Designing a minibinder against an Enterococcus cecorum transposase family protein

Our target is a transposase family protein from Enterococcus cecorum, or possibly one domain of it.

The target's sequence is: MSLLNNIKKNCPSTTTFIKKLLSIKDDNITFPTYTDALSEEEVHAVPSKVFSGLLSYPENPYCCPKCGVVGSVIKHTPKASLIQMIPYQNVPTYLRLYKQRYRCKDCDHTFSSTTKIVDENCYLSNALKFAILNDLKEKCSMTDIANRYFVSTKT

The site is a largely hydrophobic patch, built from helices and strands and rimmed by polar side chains. Against it we have an 85-residue minibinder with two helices.

The starting design is: SKMTEEEERKMREERIKELMALIEQLEPIGKVVLNQLESAIEKAQKTKSKKEKRELTRQIVQLRGQAMDLLEAKQKLDREIMELA

Modelled complex:
């Protein structure tokens, strides 16, 4: 059975729980039941916790953002993005966010659903960035920060 | 074995009900933990006291750990139910 099909099945109680746990404030992000929503996987050869969720608009966009034709937008295959989150109990933690994509039937423009929890073309959540910035204010070394958050010293 | 197929089925059904009840007992605990977590985050964002901010930050880490433990406990109970079904 496809993991994506299970991820698309919103479980409201799990969604509420995980969003509060991860400090996610985006109404368009949902999670399946906790059996499907949390997995333990190796990421970069390190045992990690991975949350799997869906980013999708409640309704298809009214018109194509490129050509403007009304009613032309249909769903396109979701694409997964792996976003690094704040670790829990010294275990690296990630969000595998399946981003619903859309296609205009008239001009074939494709585009993705978006979220403010991560900047465009970035793999670190904004919550993780904020945590790192706060630790820099506390005079933590870059090495201490890298070890605490499982990030390279280049970040 | 002394047990019939019907007796084995009833035992599985009774165990599933026990596991569902345990999951339901975890729900109010999870709600309290998450409410405390949200409150601590809000207070930490608003406070100007360095001492209070450090104390709240420590509390936030502990509450997030508790929330993770509860989520994993629910997951383990769900897996046991799926194996019995």
């Amino acid at each position: 059975m496809s993991l994506l099909n299970n991820i698309k099945k919103n479980c409201p109680s799990t969604t509420t729980f995980i969003k509060k746990l991860l400090s996610i404030k985006d109404d368009n992000i949902t999670f399946p039941t906790y059996t499907d929503a949390l997995s333990e996987e190796e990421v970069h050869a390190v045992p990690s916790k991975v949350f799997s969720g869906l980013l999708s608009y409640p309704e298809n966009p009214y018109c194509c953002p490129k050509c403007g034709v009304v009613g032309s937008v249909i769903k396109h295959t979701p694409k997964a993005s792996l976003i690094q989150m704040i670790p829990y109990q010294n275990v690296p933690t990630y969000l595998r966010l399946y981003k619903q994509r859309y296609r205009c039937k008239d001009c074939d423009h494709t585009f993705s659903s978006t979220t403010k929890i991560v900047d465009e073309n970035c793999y670190l959540s904004n919550a993780l960035k904020f945590a790192i910035l706060n630790d820099l204010k506390e005079k933590c070394s870059m090495t201490d920060i890298a070890n605490r958050y499982f990030v390279s010293t280049k970040t | 074995s002394k047990m019939t197929e019907e007796e084995e089925r009833k035992m599985r059904e009774e165990r599933i009900k026990e596991l569902m009840a345990l999951i339901e007992q975890l729900e109010p605990i999870g709600k309290v933990v998450l409410n405390q977590l949200e409150s601590a985050i809000e207070k930490a964002q608003k406070t100007k006291s360095k001492k209070e901010k450090r104390e709240l930050t420590r509390q936030i880490v502990q509450l997030r750990g508790q929330a993770m433990d509860l989520l994993e406990a629910k997951q383990k109970l769900d897996r046991e139910i799926m194996e019995l079904a």

At the outset, the binder's second helix lays Met68 and Leu71 across a surface formed by the target's Phe17, Ile18, Leu21, Tyr34, Leu38, Phe51 and Tyr88. On either side, binder Glu38 pairs with target Lys20, and binder Glu72 with target Lys49. Every structure and change in binding here is a computer prediction, and none has been measured. Each variant is compared with the parent, the best design up to that point.

1. We begin with arginine in place of Leu37, histidine in place of Arg64 and glutamate in place of Leu71. The modelled interface deteriorates sharply, and the variant cannot be placed reliably on the target. In the parent, Leu71 sits among the target's Phe17, Ile18, Tyr34, Leu38 and Phe51, where a charged group would give up water for little in return. That is a plausible cause, but Arg64's hydrogen bond to target Ser23 is also at stake.

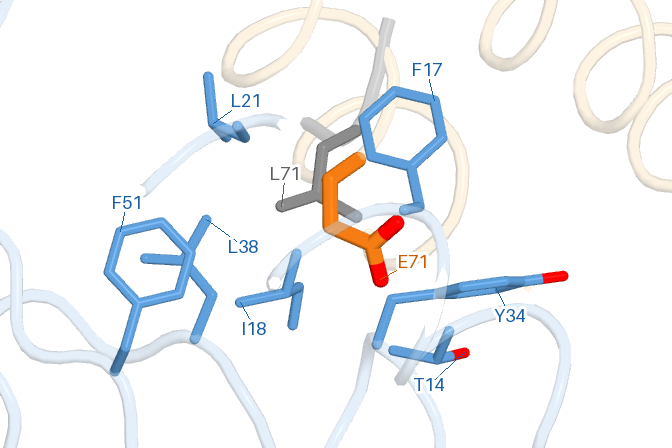
Glutamate in place of Leu71, laid onto the parent's pose near target Phe17, Tyr34 and Phe51, with the old side chain gray, the new one orange and target residues blue. Here and below, any dashes link polar atoms that lie close in one sampled model; the text goes by what most predictions agree on, which may be fewer bonds.

2. Next come leucine in place of Arg64, phenylalanine in place of Leu70 and aspartate in place of Glu72. This is computed to be highly unfavorable, with no dependable bound structure. Leucine cannot supply Arg64's hydrogen bond, and the shorter aspartate may not reach target Lys49. Leu70 only grazes target Phe17, and a ring might crowd it. We cannot separate these possibilities.

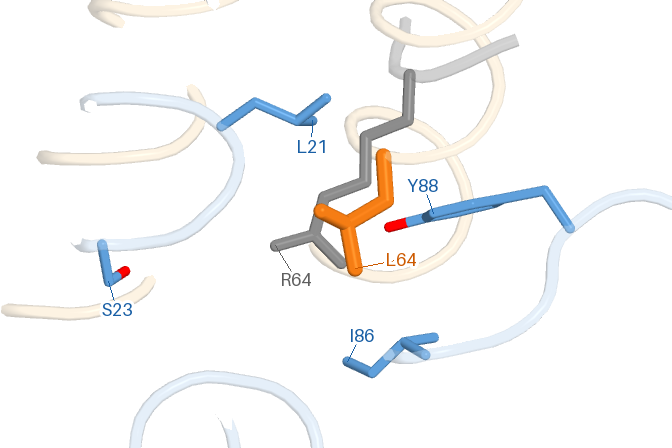
Leucine in place of Arg64, with target Leu21, Ser23, Ile86 and Tyr88.

3. Now take methionine in place of Gly30, methionine in place of Leu71 and tyrosine in place of Asp78. The variant is far less likely to bind, by the model, which settles on no clear arrangement. Methionine keeps position 71 hydrophobic but changes its shape. The other edits add bulk where the parent just brushes the target, at Phe17 and at Tyr34 and Thr35. Poor fit is a reasonable guess.

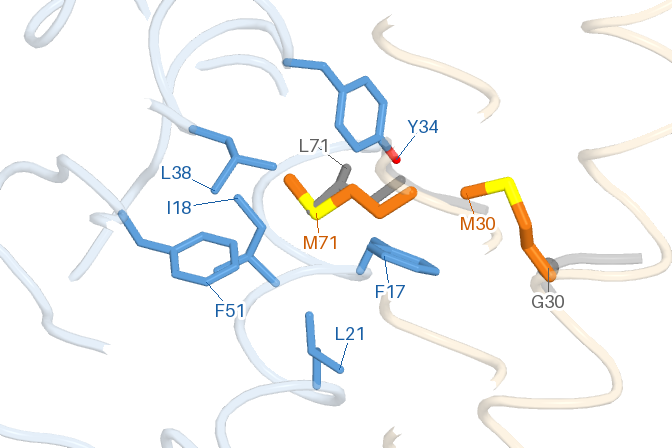
Methionines in place of Leu71 and Gly30, with target Phe17, Ile18, Tyr34 and Phe51.

4. Here we have glutamate in place of Leu37, aspartate in place of Gly65 and alanine in place of Met68. The set is predicted to destabilize the complex severely, leaving the binder's position uncertain. Met68 reaches the target's Leu21, Lys49, Phe51 and Tyr88, a span alanine cannot cover. Both new acids also land at the edge of the interface, so the damage may be shared.

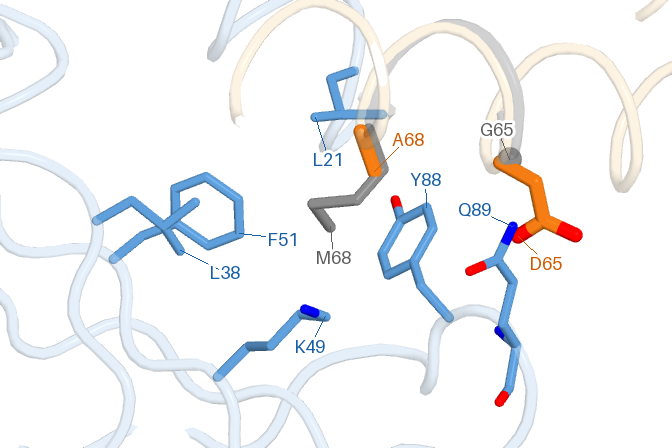
Alanine in place of Met68 and aspartate in place of Gly65, laid onto the parent's pose near target Leu21, Phe51, Tyr88 and Gln89.

5. This variant has tyrosine in place of Lys31, alanine in place of Leu34 and methionine in place of Asp78. The modelled interaction gets stronger. Where Asp78 scarcely met the target, methionine rests against Tyr34 and Thr35, and a nonpolar chain probably suits that aromatic neighbor better. Ala34 keeps leucine's contacts with target Phe17 and Lys20, while Tyr31 has no steady partner. Elsewhere, binder Asn35 and Asp69 gain hydrogen bonds to target Lys20 and Tyr88, though Leu71 leaves target Phe17 and Ile18. The credit belongs to the set, and all three edits enter the parent.

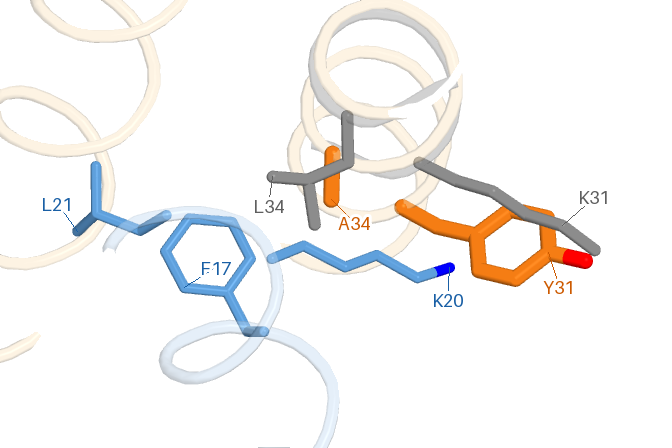
Alanine in place of Leu34 and tyrosine in place of Lys31, with target Phe17, Lys20 and Leu21.

6. On that parent we try serine in place of Asn35, tryptophan in place of Leu37 and alanine in place of Leu71. The modelled interaction gets much weaker, and no trustworthy complex emerges. Alanine would leave a gap where Leu71 meets the target's Tyr34, Leu38 and Phe51. Serine may also be too short for Asn35's hydrogen bond, and tryptophan too large for its spot beside target Lys20 and Leu21.

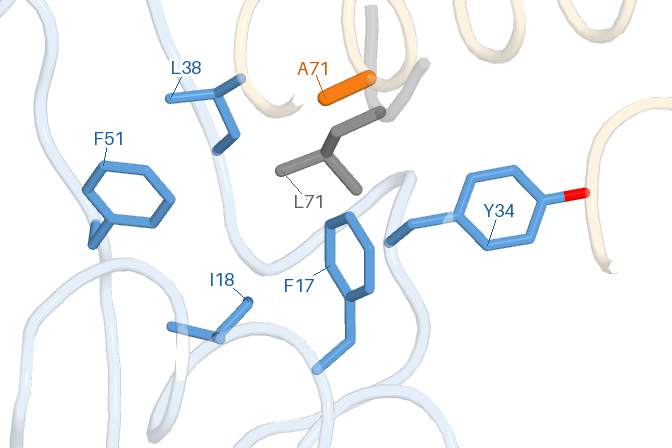
Alanine in place of Leu71, laid onto the parent's pose near target Tyr34, Leu38 and Phe51.

7. Now a single edit, leucine in place of Ala67. It is predicted to stabilize the complex. Alanine touched target Phe17, and leucine reaches Leu21 as well, apparently filling spare hydrophobic space. The binder also shifts: its Glu27 hydrogen-bonds to target Ser13, and its Tyr31 settles against Ser13 and Thr16. Some contacts go, including Asp69's bond to target Tyr88. The edit earns the credit, though it may work partly through that repositioning, and we carry it forward.

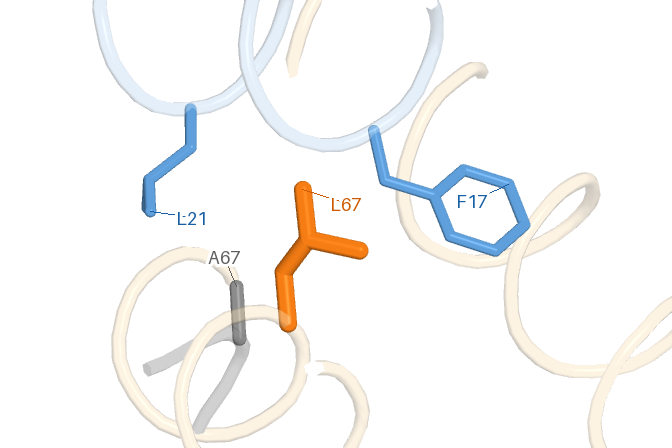
Leucine in place of Ala67, with target Phe17 and Leu21.

8. Consider glutamate in place of Met82. The modelled interface is essentially unchanged in quality. Methionine lay against the target's Leu4 and Lys8, whereas glutamate contacts Thr35 and hydrogen-bonds to it. It looks like an even trade of nonpolar contact for a polar one, and the parent stays.

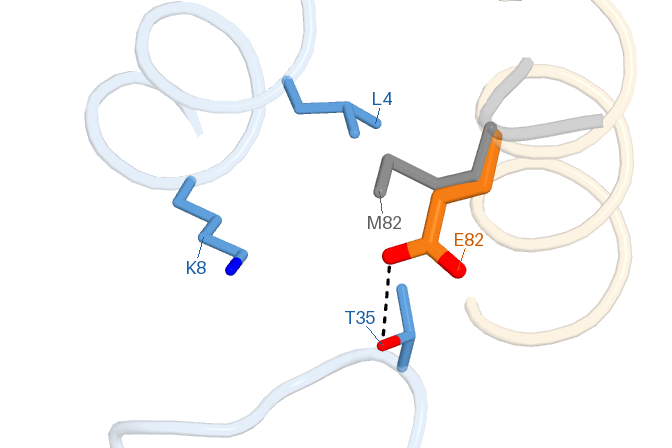
Glutamate in place of Met82, with target Leu4, Lys8 and Thr35.

9. Next are alanine in place of Met78, threonine in place of Arg79 and valine in place of Ala85. Together they are computed to be strongly unfavorable. Met78 leaned on the target's Ile7 and Tyr34, and Arg79 hydrogen-bonded to the backbone of Thr35. None of the new side chains holds a lasting contact, and the binder moves. Shortening two neighbors together probably loosens this end of the second helix.

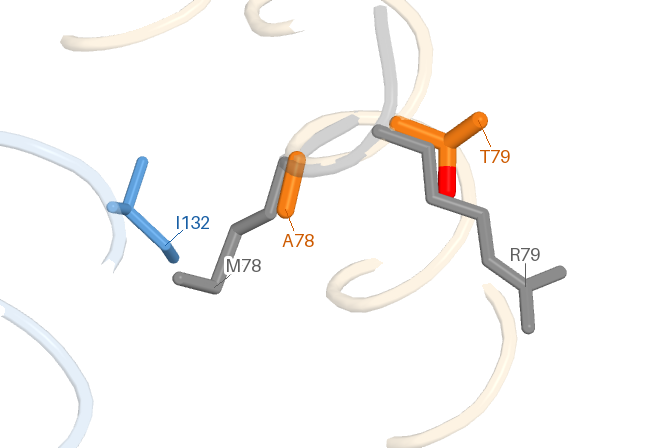
Alanine in place of Met78 and threonine in place of Arg79, with the parent laid onto the variant's pose and target Ile132 drawn.

10. We turn to glutamate in place of Tyr31, glutamate in place of Lys74 and methionine in place of Ile81. By the model, this variant is less likely to bind. Tyr31 covered the target's Ser13, Thr16 and Phe17, but glutamate only skims Phe17. Glu74 lacks lysine's hydrogen bond to target Ser13, while Met81 keeps the contact with target Ile7. Losing the ring, or putting acids beside Phe17, could explain the decline.

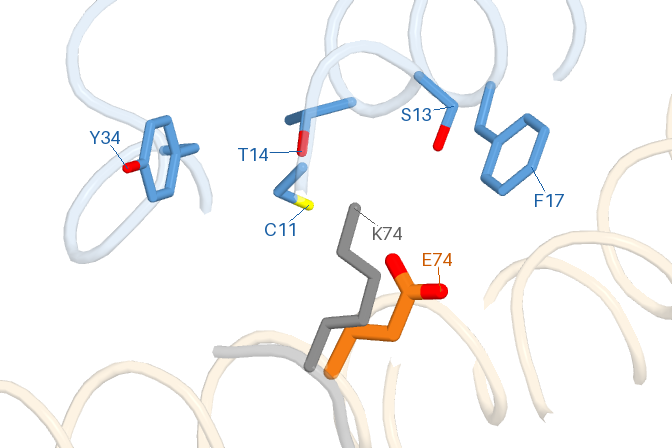
Glutamate in place of Lys74, with target Ser13, Phe17 and Tyr34.

11. Here the edits are asparagine in place of Leu37, asparagine in place of Ile41 and serine in place of Ala85. The modelled interface deteriorates badly, and the binder finds no convincing placement. All three original residues make only glancing contact with the target, so the contacts do not explain this. Asparagine is a poor helix former and may unsettle the binder's first helix.

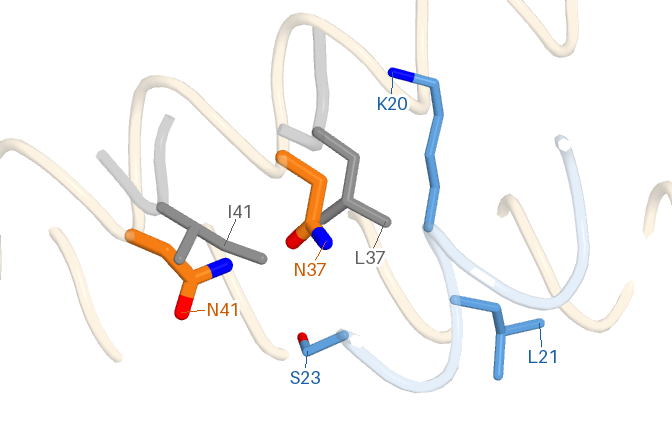
Asparagines in place of Leu37 and Ile41, with target Lys20, Leu21 and Ser23.

12. Now we have phenylalanine in place of Glu72, asparagine in place of Gln75 and arginine in place of Met78. The predicted stability of the complex stays about level. Phe72 gives up the salt bridge to target Lys49, but it removes a like charge near Glu40 and lies against both, along with Leu38 and Phe51. Asn75 loses glutamine's hydrogen bond to the backbone of target Leu38, and Arg78 makes only faint contacts. Gains and losses may cancel, and we keep the parent.

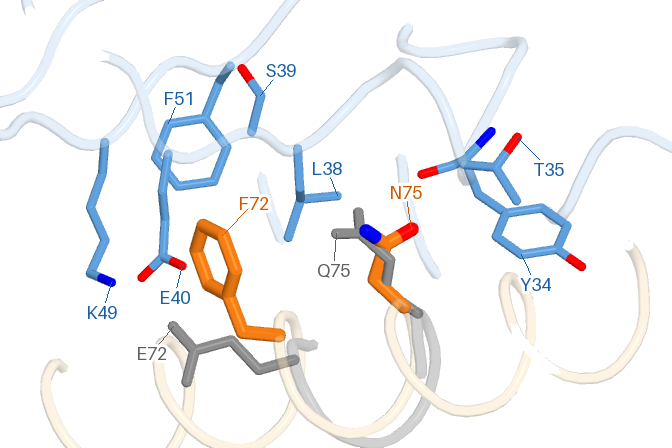
Phenylalanine in place of Glu72 and asparagine in place of Gln75, with target Leu38, Glu40, Lys49 and Phe51.

13. We return to glutamate in place of Leu71, this time alone. It is predicted to destabilize the complex drastically, and no credible bound arrangement remains. In this parent, Leu71 nestles against the target's Phe17 and Ile18. The likely reason is that a carboxylate replaces hydrophobic contact with a buried charge. Here one edit is enough to undo the modelled interface.

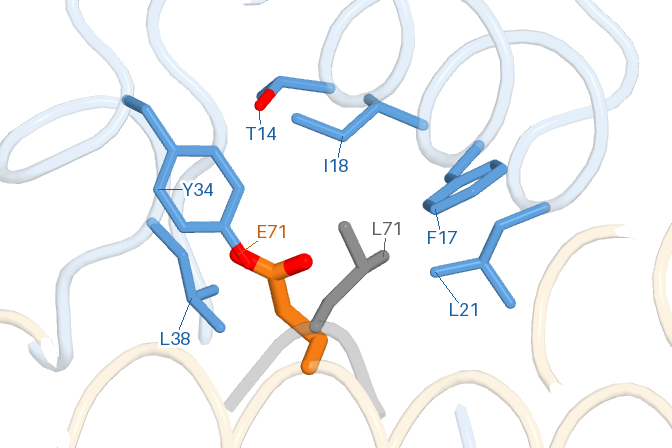
Glutamate in place of Leu71, laid onto the parent's pose near target Phe17, Ile18 and Tyr34.

14. Take lysine in place of Glu38, threonine in place of Met68 and tyrosine in place of Arg79. The modelled interaction becomes far weaker, with the binder's location unresolved. Lysine would face target Lys20 with a like charge where there was a salt bridge. Threonine lacks methionine's reach toward the target's Leu21, Phe51 and Tyr88, and tyrosine may not reproduce Arg79's backbone hydrogen bond. Any of these could matter.

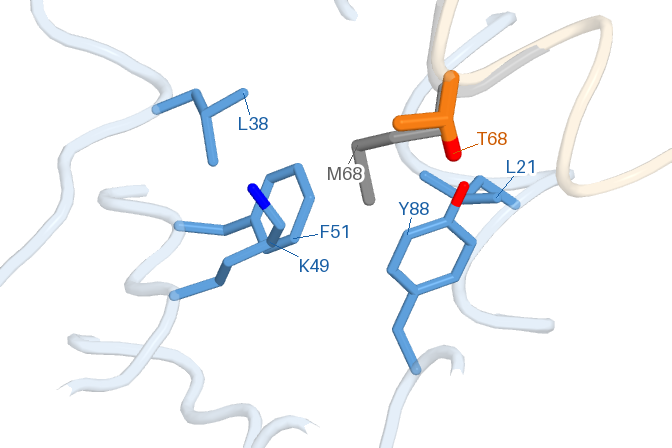
Threonine in place of Met68, laid onto the parent's pose near target Leu21, Phe51 and Tyr88.

15. This variant carries serine in place of Gln62, alanine in place of Lys74 and glutamate in place of Met82. The combination is computed to be favorable. Ala74 gives up the hydrogen bond to target Ser13 and tucks against Tyr34. Binder Glu27 gains a hydrogen bond to target Tyr34, and Tyr31 gains one to the backbone of Ser13. Glu82 again bonds to target Thr35, but that edit was neutral alone, and position 62 stays clear of the target. So I suspect the small alanine makes room for its neighbors, although no variant isolates it. This becomes the parent.

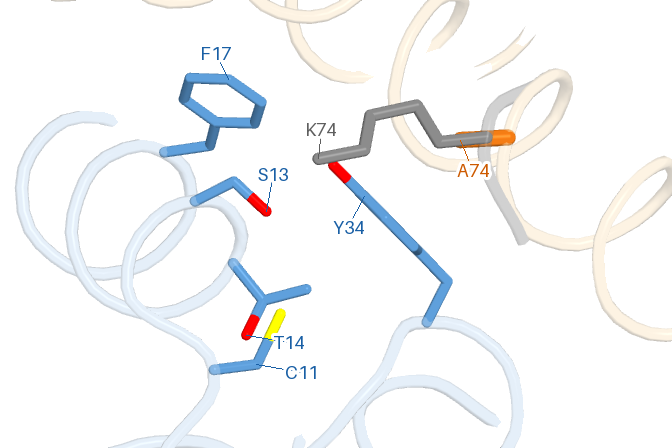
Alanine in place of Lys74, with target Ser13, Phe17 and Tyr34.

16. Here we have serine in place of Glu27, glutamine in place of Asn35 and valine in place of Arg64. The variant is much less likely to bind, by the model. Glu27 hydrogen-bonded to the target's Ser13 and Tyr34 and lay against Phe17, whereas serine merely brushes Pro12. The binder shifts, its Tyr31 leaves target Ser13, and new contacts appear around target Glu138. Positions 35 and 64 keep much the same contacts, so the loss of Glu27 is the leading suspect.

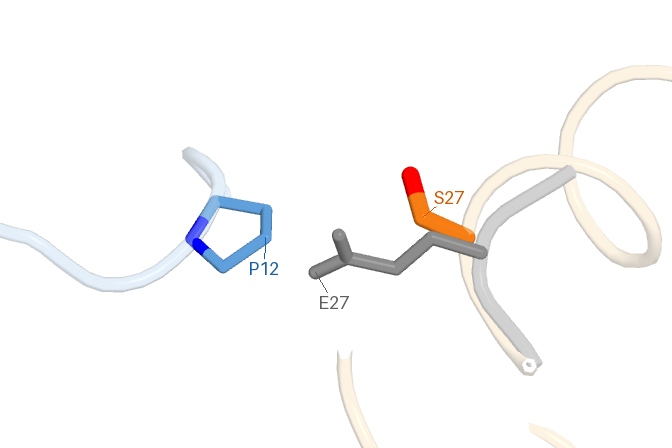
Serine in place of Glu27, with the parent laid onto the variant's pose and target Pro12 drawn.

The best design overall is variant 15, which inherits the edits of variants 5 and 7. It is predicted to bind far better than the start, with a confidently modelled interface.

Its sequence is: SKMTEEEERKMREERIKELMALIEQLEPIGYVVANQLESAIEKAQKTKSKKEKRELTRQIVSLRGQLMDLLEAAQKLMREIEELA

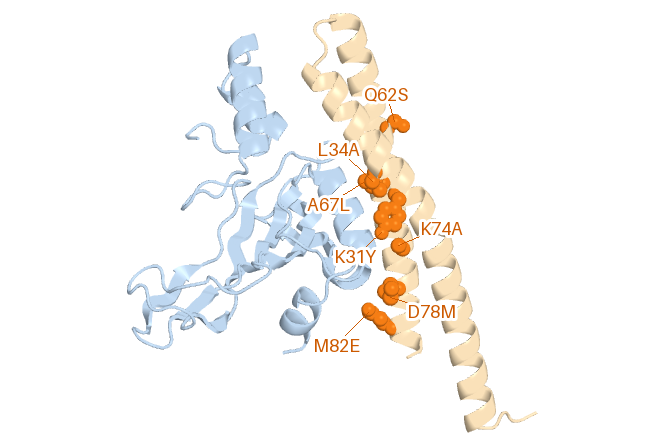
The final complex, with the target pale blue, the binder pale orange and side chains that differ from the start as orange spheres.

So what does this target want? The predictions favor a hydrophobic center on the binder's second helix: Leu67 against the target's Phe17 and Leu21, Met68 against Leu21, Phe51 and Tyr88, and Leu71 against Phe17, Ile18 and Tyr34. The evidence is cleanest at 67 and 71, where edits were made alone.

Around that center, they favor a long acid at binder position 27 to bond with target Ser13 and Tyr34, a tyrosine at 31 over target Ser13 and Thr16, and small residues at 34 and 74. The best design also keeps Glu38 facing target Lys20, and Gln75 and Met78 beside target Tyr34 and Thr35. These preferences come from grouped edits and are less certain. Position 82 accepts methionine or glutamate, and the salt bridge at 72 appears replaceable.

Above all, the predictions argue against a negative charge at binder position 71. More tentatively, they argue against shortening 27, 68 or 71, putting a positive charge opposite target Lys20, trimming 78 and 79 together, or replacing Leu37 and Ile41 with polar residues.